# Mutating a minibinder against a bacterial NAD-dependent epimerase/dehydratase

The starting design was a helical minibinder of 83 residues, modelled against a bacterial NAD-dependent epimerase/dehydratase.

Target: MQTLLITGATGYLGSHLVRTLLAAGHRVAILKRATSNFSRLDDCMPRLAVFNIEDGLDLPFKSLGHINAVIHAATCYGRNGEKASEVFAANTVFPLQLLETAAFFNADSFFNTDTILYKYLNAYSLSKHHFVEWGKSFADTGKISFVNIKLEHMYGAGDDSSKFATYVIRACLNNIDELKLTLGEQQRDFIHIDDAASAYQYLLENADKIGQGFSEFDVGSGQAVSIHDFVNTVHRLTASQTKLDFGAYPYREHELMHSEANLSGLLELGWRRRYDLETGLKQVIELERK

Starting binder: RSRSRFSEFFFENAENMSLEDLEELINNGDYQDLMDFLDAVGAKSPESLYEFLAKRFKDLSEEEIRELYDRFLDKLYSVYDSF

In silico complex, binder last:
Amino acid sequence: MQTLLITGATGYLGSHLVRTLLAAGHRVAILKRATSNFSRLDDCMPRLAVFNIEDGLDLPFKSLGHINAVIHAATCYGRNGEKASEVFAANTVFPLQLLETAAFFNADSFFNTDTILYKYLNAYSLSKHHFVEWGKSFADTGKISFVNIKLEHMYGAGDDSSKFATYVIRACLNNIDELKLTLGEQQRDFIHIDDAASAYQYLLENADKIGQGFSEFDVGSGQAVSIHDFVNTVHRLTASQTKLDFGAYPYREHELMHSEANLSGLLELGWRRRYDLETGLKQVIELERK
Amino acid sequence: RSRSRFSEFFFENAENMSLEDLEELINNGDYQDLMDFLDAVGAKSPESLYEFLAKRFKDLSEEEIRELYDRFLDKLYSVYDSF
């Protein structure tokens, strides 16, 4: 049993992490903004220690005794008109403050959720890369172990429509008239949310095998598919009447054209994915119909 | 099945869209709302979107037009962002 502190727990990834780690028998605390929408975790409330950022970052560490790991999954995507400095504050400054606090209270490890997007794509990507450099610095100077997780594209039931996979699934299920897309040649690694959550569990439970210092793991399915093939698979599995208009708009500059997780580290720990894309999408589509 | 408060708005008002309307779309529209706007105004590329914005909002500076252009495209493409 480990004692875990999770940021971003009210979000899609974070709520699945909470459920997975509680089911594994761990003690789970969450650190959130007072204003966070807690609806994804309503049924878990009695099983959680809940802390608000506004009450001080040291409070969880003072209240819970030894914390084995901080799992940082909170993020600002910068999709709501935020300035670059606001994205930087959320994605670099805040987690650095948390990292400092975790190191001061001798937490064993800090698990960072990182992006696979290009550093200079946008303020989001740049700010995520900035924090990783601080994580490396803390780990290299022996202040705390830092495990960087480069997370591929998650898909699953109940995610937000701002995410590509969810948008496409719901568009197809609703038989919208037309779905306008790029050519879809990007090769992307899609990982089922339950597989992403189980990968975090394996990394947390095998922290002694990972060792101290800085470590980095890819988390994904290990099998890239084109966006074109992803969309066509969803369309087929939903039996959708939606017209698919590939090539309706060009790629953005610096678009991520290829990403595929190197799973060698996870496979050595004994982790195996549960879903391939076909079976994963079937499960998600069934749940989204309900 | 095509539905959104933005879709109806764009069909009837694209040529008369105010700056405030565009900012509302950028801040609160989803992927298809933005794509429907591009279709309604005939902007089939980033270059043609820029040209549309420059023609529609003549009182804005080139820098202000570039800012609207960048914000629109950033919002549009953000759907493809992973974690």

The binder's third helix lay against target Tyr167, Lys180 and Tyr249. Its fourth and fifth helices met the target loop from Tyr249 to Arg252, and the fifth also covered target Phe164. The tail, Asp81 to Phe83, reached in among target Thr115, Leu117 and His153. However plausible, all structures and binding effects described here are predictions, not measurements.

Each design was made from, and compared with, the best so far, called the incumbent.

## R1M and V79I

Pairing R1M with V79I gave a predicted gain, and both were kept. In the fifth helix, Val79 had touched target Lys163 and Phe164, with a backbone hydrogen bond to the latter. Ile79 instead lay against Phe164 and Tyr167, aromatic rings that may favor a larger aliphatic partner. Binder Met1 made no stable contact, although its contribution could not be separated.

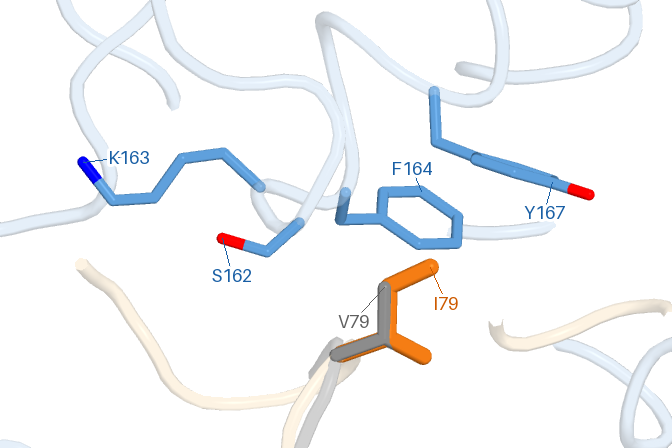
V79I, with the old side chain gray, the new one orange, and target residues including Phe164 and Tyr167 blue. Dashes in these pictures mark polar contacts in a single prediction; the discussion ignores those that don't recur across predictions.

## L49D, L76M, Y80F and S82E

L49D, L76M, Y80F and S82E together brought a large predicted loss. The binder could not be placed reliably, so its new contacts were unknown. Possible causes included removing the Tyr80 hydroxyl, which had bonded to the backbone of target Thr182, and replacing helical Leu49 with a charged residue.

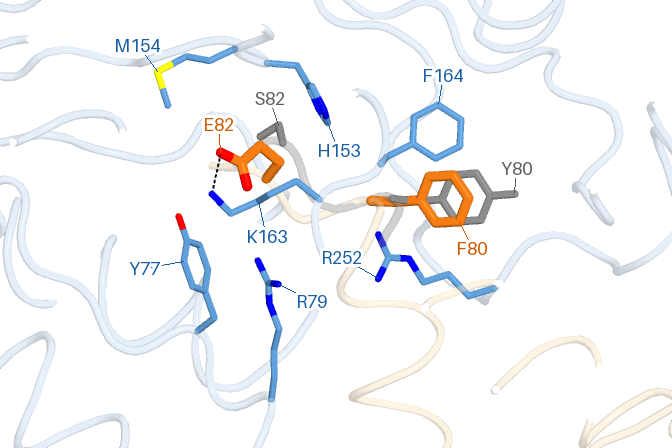
Y80F and S82E, with target His153, Phe164 and Arg252.

## Y77F and D81L

The design carrying Y77F and D81L showed a large predicted loss. Binder Phe77 still rested on target Tyr249 and Arg252 but had no hydroxyl to offer the Pro250 backbone. In the tail, Leu81 kept contact with target Leu117 while forfeiting the salt bridge to Arg252. Nonpolar contact apparently could not replace one or both polar links.

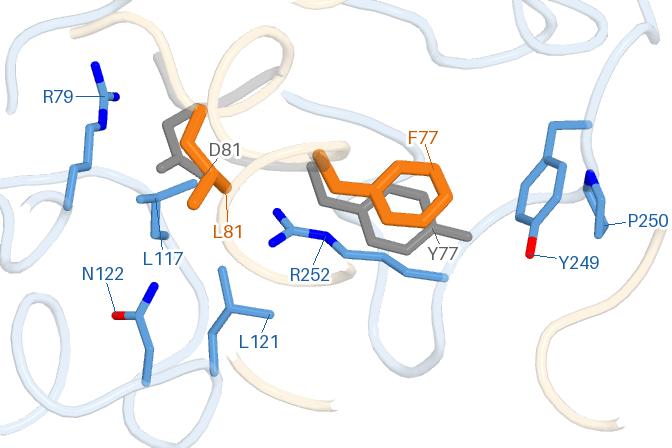
Y77F and D81L, with target Leu117, Tyr249, Pro250 and Arg252.

## S45T and F83Q

S45T and F83Q produced a predicted gain and a new incumbent. Thr45, in a binder loop, preserved a backbone hydrogen bond to target Tyr249. Terminal Phe83 had touched target Tyr77, Arg79, Tyr124 and Lys163; Gln83 met target Tyr77 and Leu151 and bonded through its backbone to Arg79. A flexible amide may have suited this partly polar site.

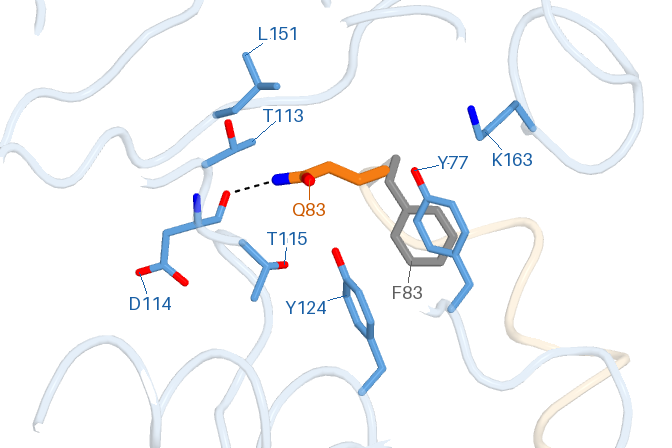
F83Q, with target Tyr77, Tyr124, Leu151 and Lys163.

## K44L, L49I, Y80F and Q83N

Combining K44L, L49I, Y80F and Q83N led to a large predicted loss. Binder Phe80 stayed on target Phe164 but lost Ile227 and the hydrogen bond to Thr182. The salt bridge from binder Asp36 to target Lys180 also disappeared. New hydrogen bonds from Asn83 to target Tyr77, Thr115 and Glu152 did not compensate. Binder positions 44 and 49 were peripheral, making the missing hydroxyl a reasonable but unproven suspect.

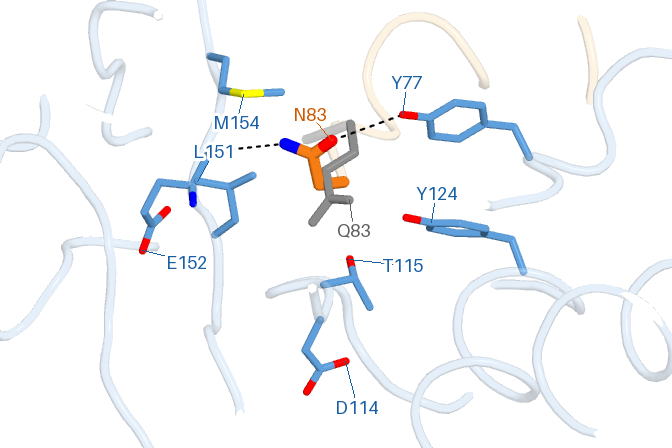
Q83N, with target Tyr77, Thr115, Leu151 and Glu152.

## Q32L and D81E

With Q32L and D81E, the result was a predicted loss. Leu32, in the third helix, engaged target Tyr167 more closely. Binder Glu81 retained the salt bridge to target Arg252 and additionally reached Leu121 and Asn122, while binder Tyr80 left target Ile227. These mostly favorable-looking changes did not explain the outcome.

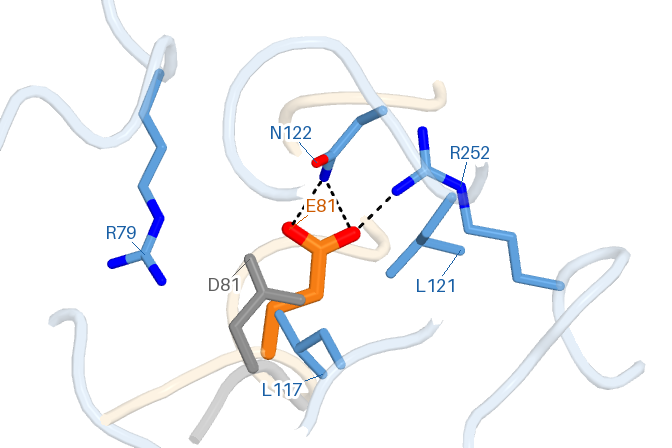
D81E, with target Leu117, Leu121, Asn122 and Arg252.

## T45V, P46V, R71K and Y77V

T45V, P46V, R71K and Y77V resulted in a large predicted loss. No dependable model of the complex emerged. In the incumbent, Thr45, Pro46 and Tyr77 had all held the target loop around Tyr249, whereas Arg71 had no consistent partner. Three valines may have undone that grip, since valine offers neither proline's rigidity nor tyrosine's reach.

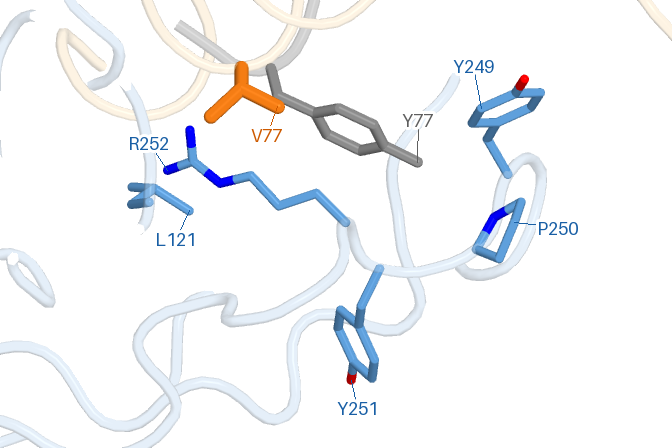
Y77V laid onto the earlier design's pose, with target Tyr249 through Arg252.

## E8K, Q32N, S48Q and S82D

E8K, Q32N, S48Q and S82D yielded a predicted gain, and all were carried forward. Binder Ser82 had touched target Ile116 and His153. Asp82 settled along target Thr115 to Leu117, hydrogen-bonding to Thr115 and the Ile116 backbone, a natural role for a carboxylate. Binder Asn32 made a backbone bond to target Tyr167, while Lys8 and Gln48 stayed outside the interface. The tail's new bonds were the likeliest explanation, though S82D was never tested alone.

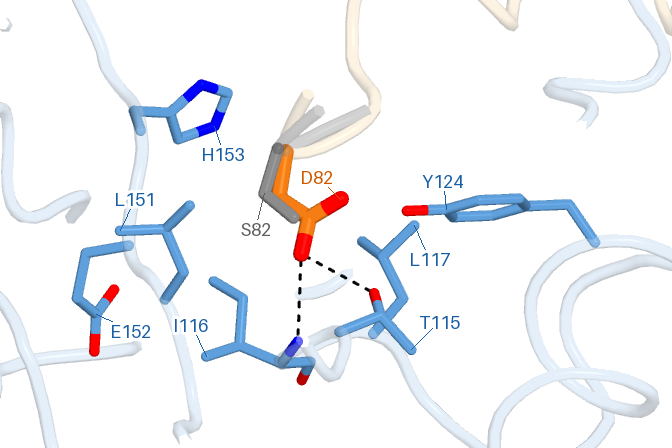
S82D, with target Thr115, Ile116, Leu117 and His153.

## R5K and L73E

R5K and L73E left predicted binding essentially unchanged, and neither was kept. Binder position 5 had no lasting contact in either form. In the fifth helix, Glu73 hydrogen-bonded to target Tyr249, which leucine had only grazed, but binder Thr45 lost its bond to the same residue. The two changes may have cancelled.

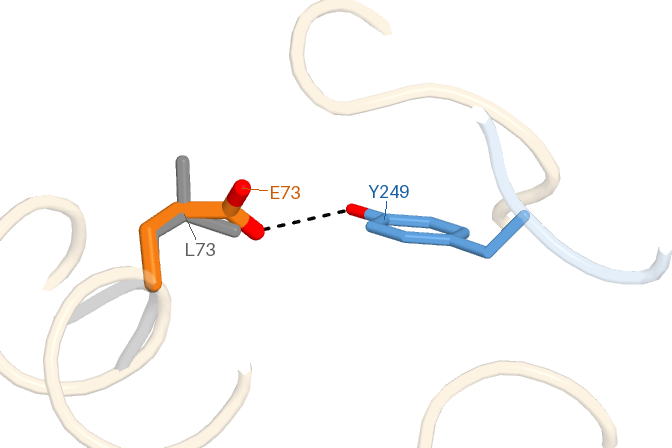
L73E, with target Tyr249.

## M1A, D30Y, K44W and S78Y

For M1A, D30Y, K44W and S78Y, the predicted loss was large, and the binder's position became uncertain. In the incumbent, Met1 had come to lie on target Tyr167, Arg170 and Ala171, with Asp30 against target Tyr167 and Ser78 against target Arg79. Shortening the methionine could have removed useful contact, or the three new aromatic groups could have crowded the interface.

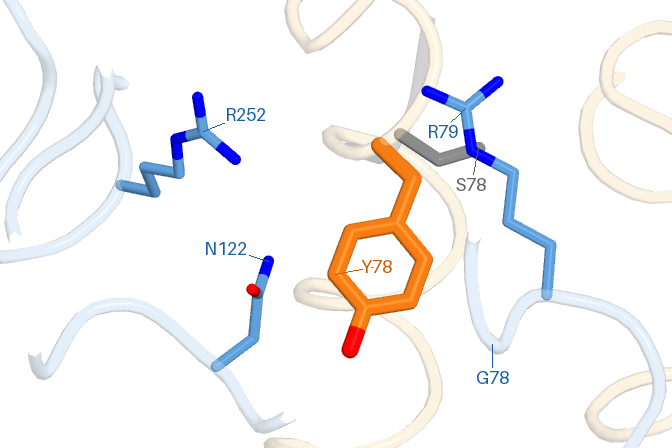
S78Y, with target Gly78, Arg79, Asn122 and Arg252.

## D36E and I79F

D36E and I79F made little difference to predicted binding, so the incumbent stood. Binder Glu36 preserved the salt bridge to target Lys180, and Phe79 covered target Phe164 and Tyr167 as isoleucine had. Although nearby contacts shifted, both positions seemed to tolerate a larger residue of similar character.

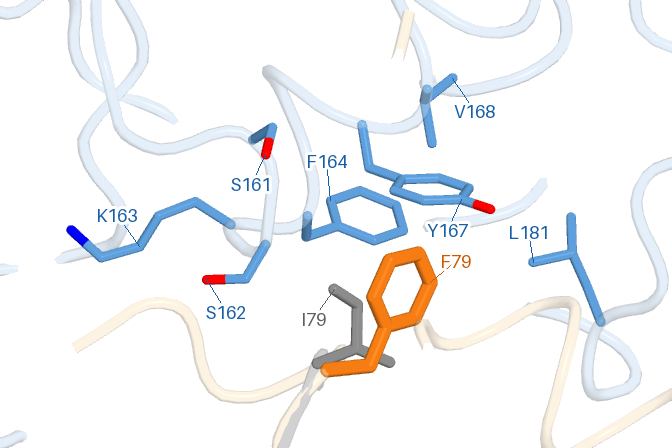
I79F, with target Ser162, Phe164 and Tyr167.

## L73M and D82A

Introducing L73M and D82A gave a predicted loss. Binder Met73 made fuller contact with target Tyr249. Ala82 touched target Ile116 and His153, much as serine once had, but could not form aspartate's hydrogen bonds. This supported the inference that those bonds mattered, although contacts from binder Asp30, Tyr31 and Tyr77 were also lost.

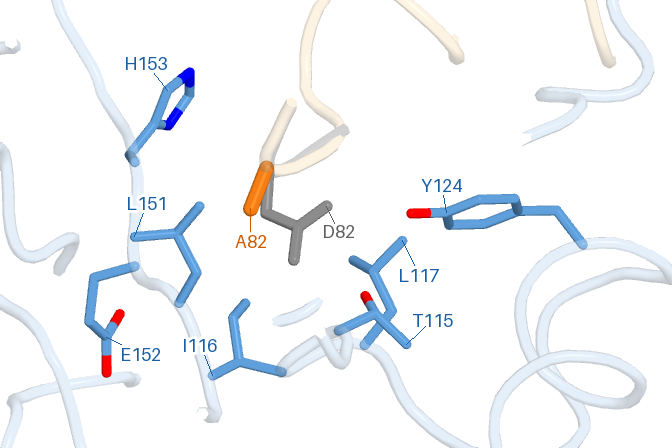
D82A, with target Thr115, Ile116 and His153.

## P46Y and Y77W

P46Y with Y77W registered a predicted loss. Tyr46, in the fourth helix, added hydrogen bonds to the target backbone from Pro250 to Arg252. Binder Trp77 reached target Thr182 but gave up Tyr251 and the bond to Pro250, and binder Asp39 lost its salt bridge to target Lys180. The bulkier pair may have disturbed the fit despite the added bonds.

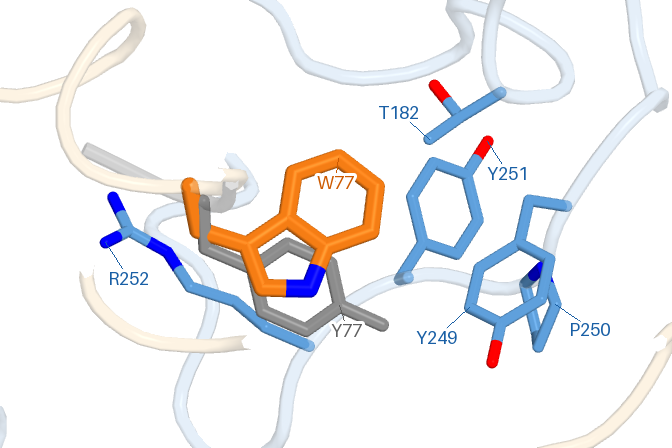
Y77W, with target Thr182 and Tyr249 through Arg252.

## D36P and I79T

The mutations D36P and I79T incurred a large predicted loss, with no trustworthy placement of the binder. Proline removed the charge that had paired with target Lys180 and may have distorted the third helix. Threonine brought a hydroxyl to a position that had faced the rings of target Phe164 and Tyr167. Either could have been responsible.

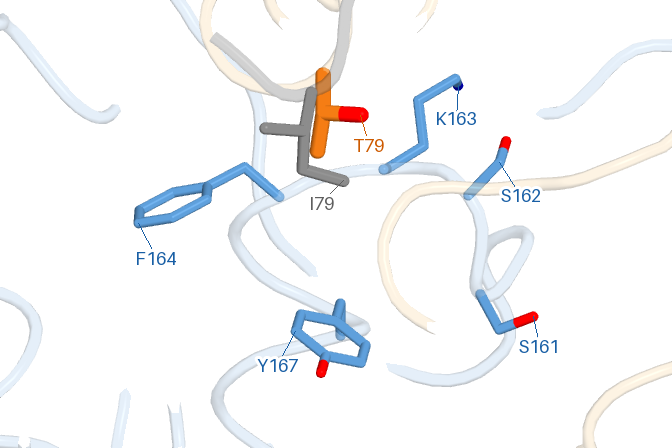
I79T, with target Ser162, Phe164 and Tyr167.

## Y80A and D82Y

Y80A and D82Y came with a large predicted loss. Binder Ala80 merely brushed target His153, where tyrosine had engaged Phe164, Thr182, Arg188 and Arg252. Binder Tyr82 lay against target Tyr77, Arg79, Leu117 and Tyr124, without the bonds to Thr115 and Ile116. Two likely anchors had been removed at once.

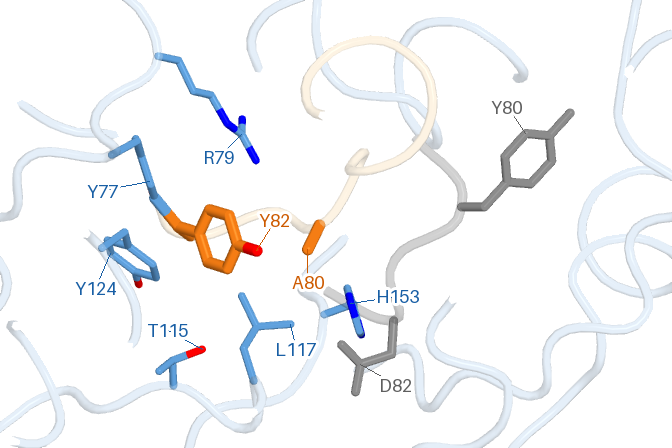
Y80A and D82Y, with the old binder laid onto the new pose beside target Tyr77, Arg79, Tyr124 and His153.

## D36E, S78E, I79G and D82F

Together, D36E, S78E, I79G and D82F caused a large predicted loss. Binder Glu78 gained a salt bridge to target Arg79, but Glu36 this time made none to Lys180. Gly79 scarcely reached target Phe164 and may have loosened the fifth helix. Binder Phe82 traded aspartate's hydrogen bonds for contact with target Tyr77 and Arg79. The new charge pair apparently could not offset these losses.

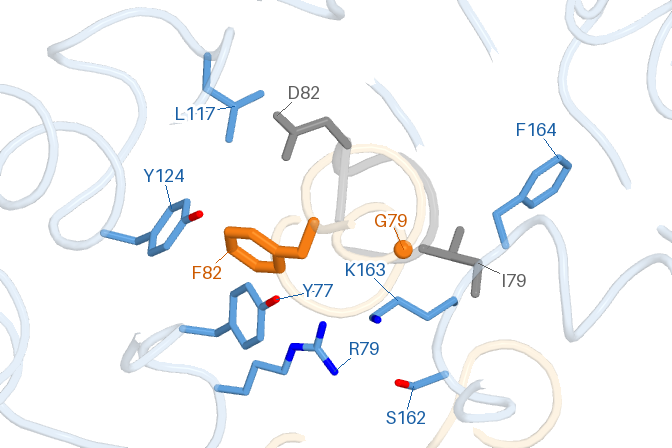
I79G and D82F, with target Tyr77, Arg79 and Phe164.

## The final design

The best design overall was the incumbent established by E8K, Q32N, S48Q and S82D, which also carried R1M, V79I, S45T and F83Q. It showed a large predicted gain over the start, and its interface was modelled with confidence.

Final binder: MSRSRFSKFFFENAENMSLEDLEELINNGDYNDLMDFLDAVGAKTPEQLYEFLAKRFKDLSEEEIRELYDRFLDKLYSIYDDQ

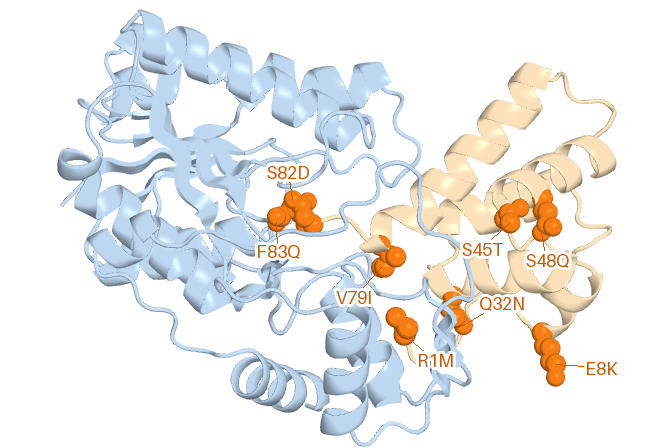
The final complex, with the target pale blue, the binder pale orange, and side chains that differ from the start as orange spheres.

## What the target wants from a binder

The predictions favored a closely fitted fifth helix and tail, although mutations always came in groups and individual roles remain inferences. Tyrosine was preferred at binder positions 77 and 80, where the rings covered target Tyr249 and Phe164 and the hydroxyls reached the backbones of Pro250 and Thr182. Position 79 suited a substantial hydrophobic residue, isoleucine or phenylalanine, against target Phe164 and Tyr167.

In the tail, the models favored short acids: Asp81 paired with target Arg79 and Arg252, and Asp82 bonded to target Thr115 and Ile116. Glutamine served at binder position 83. Further support came from binder Tyr31 on target Tyr167, acids at 36 and 39 facing target Lys180, and binder Met35, Leu38, Pro46 and Leu76 around target Tyr249.

The changes to avoid were those that accompanied predicted losses: replacing either anchoring tyrosine, even with phenylalanine; exchanging either tail aspartate, even for glutamate; making position 79 small or polar; placing proline in the third helix; and adding bulk at 46 or 78. Extra contacts did not by themselves improve predicted binding when established ones were given up.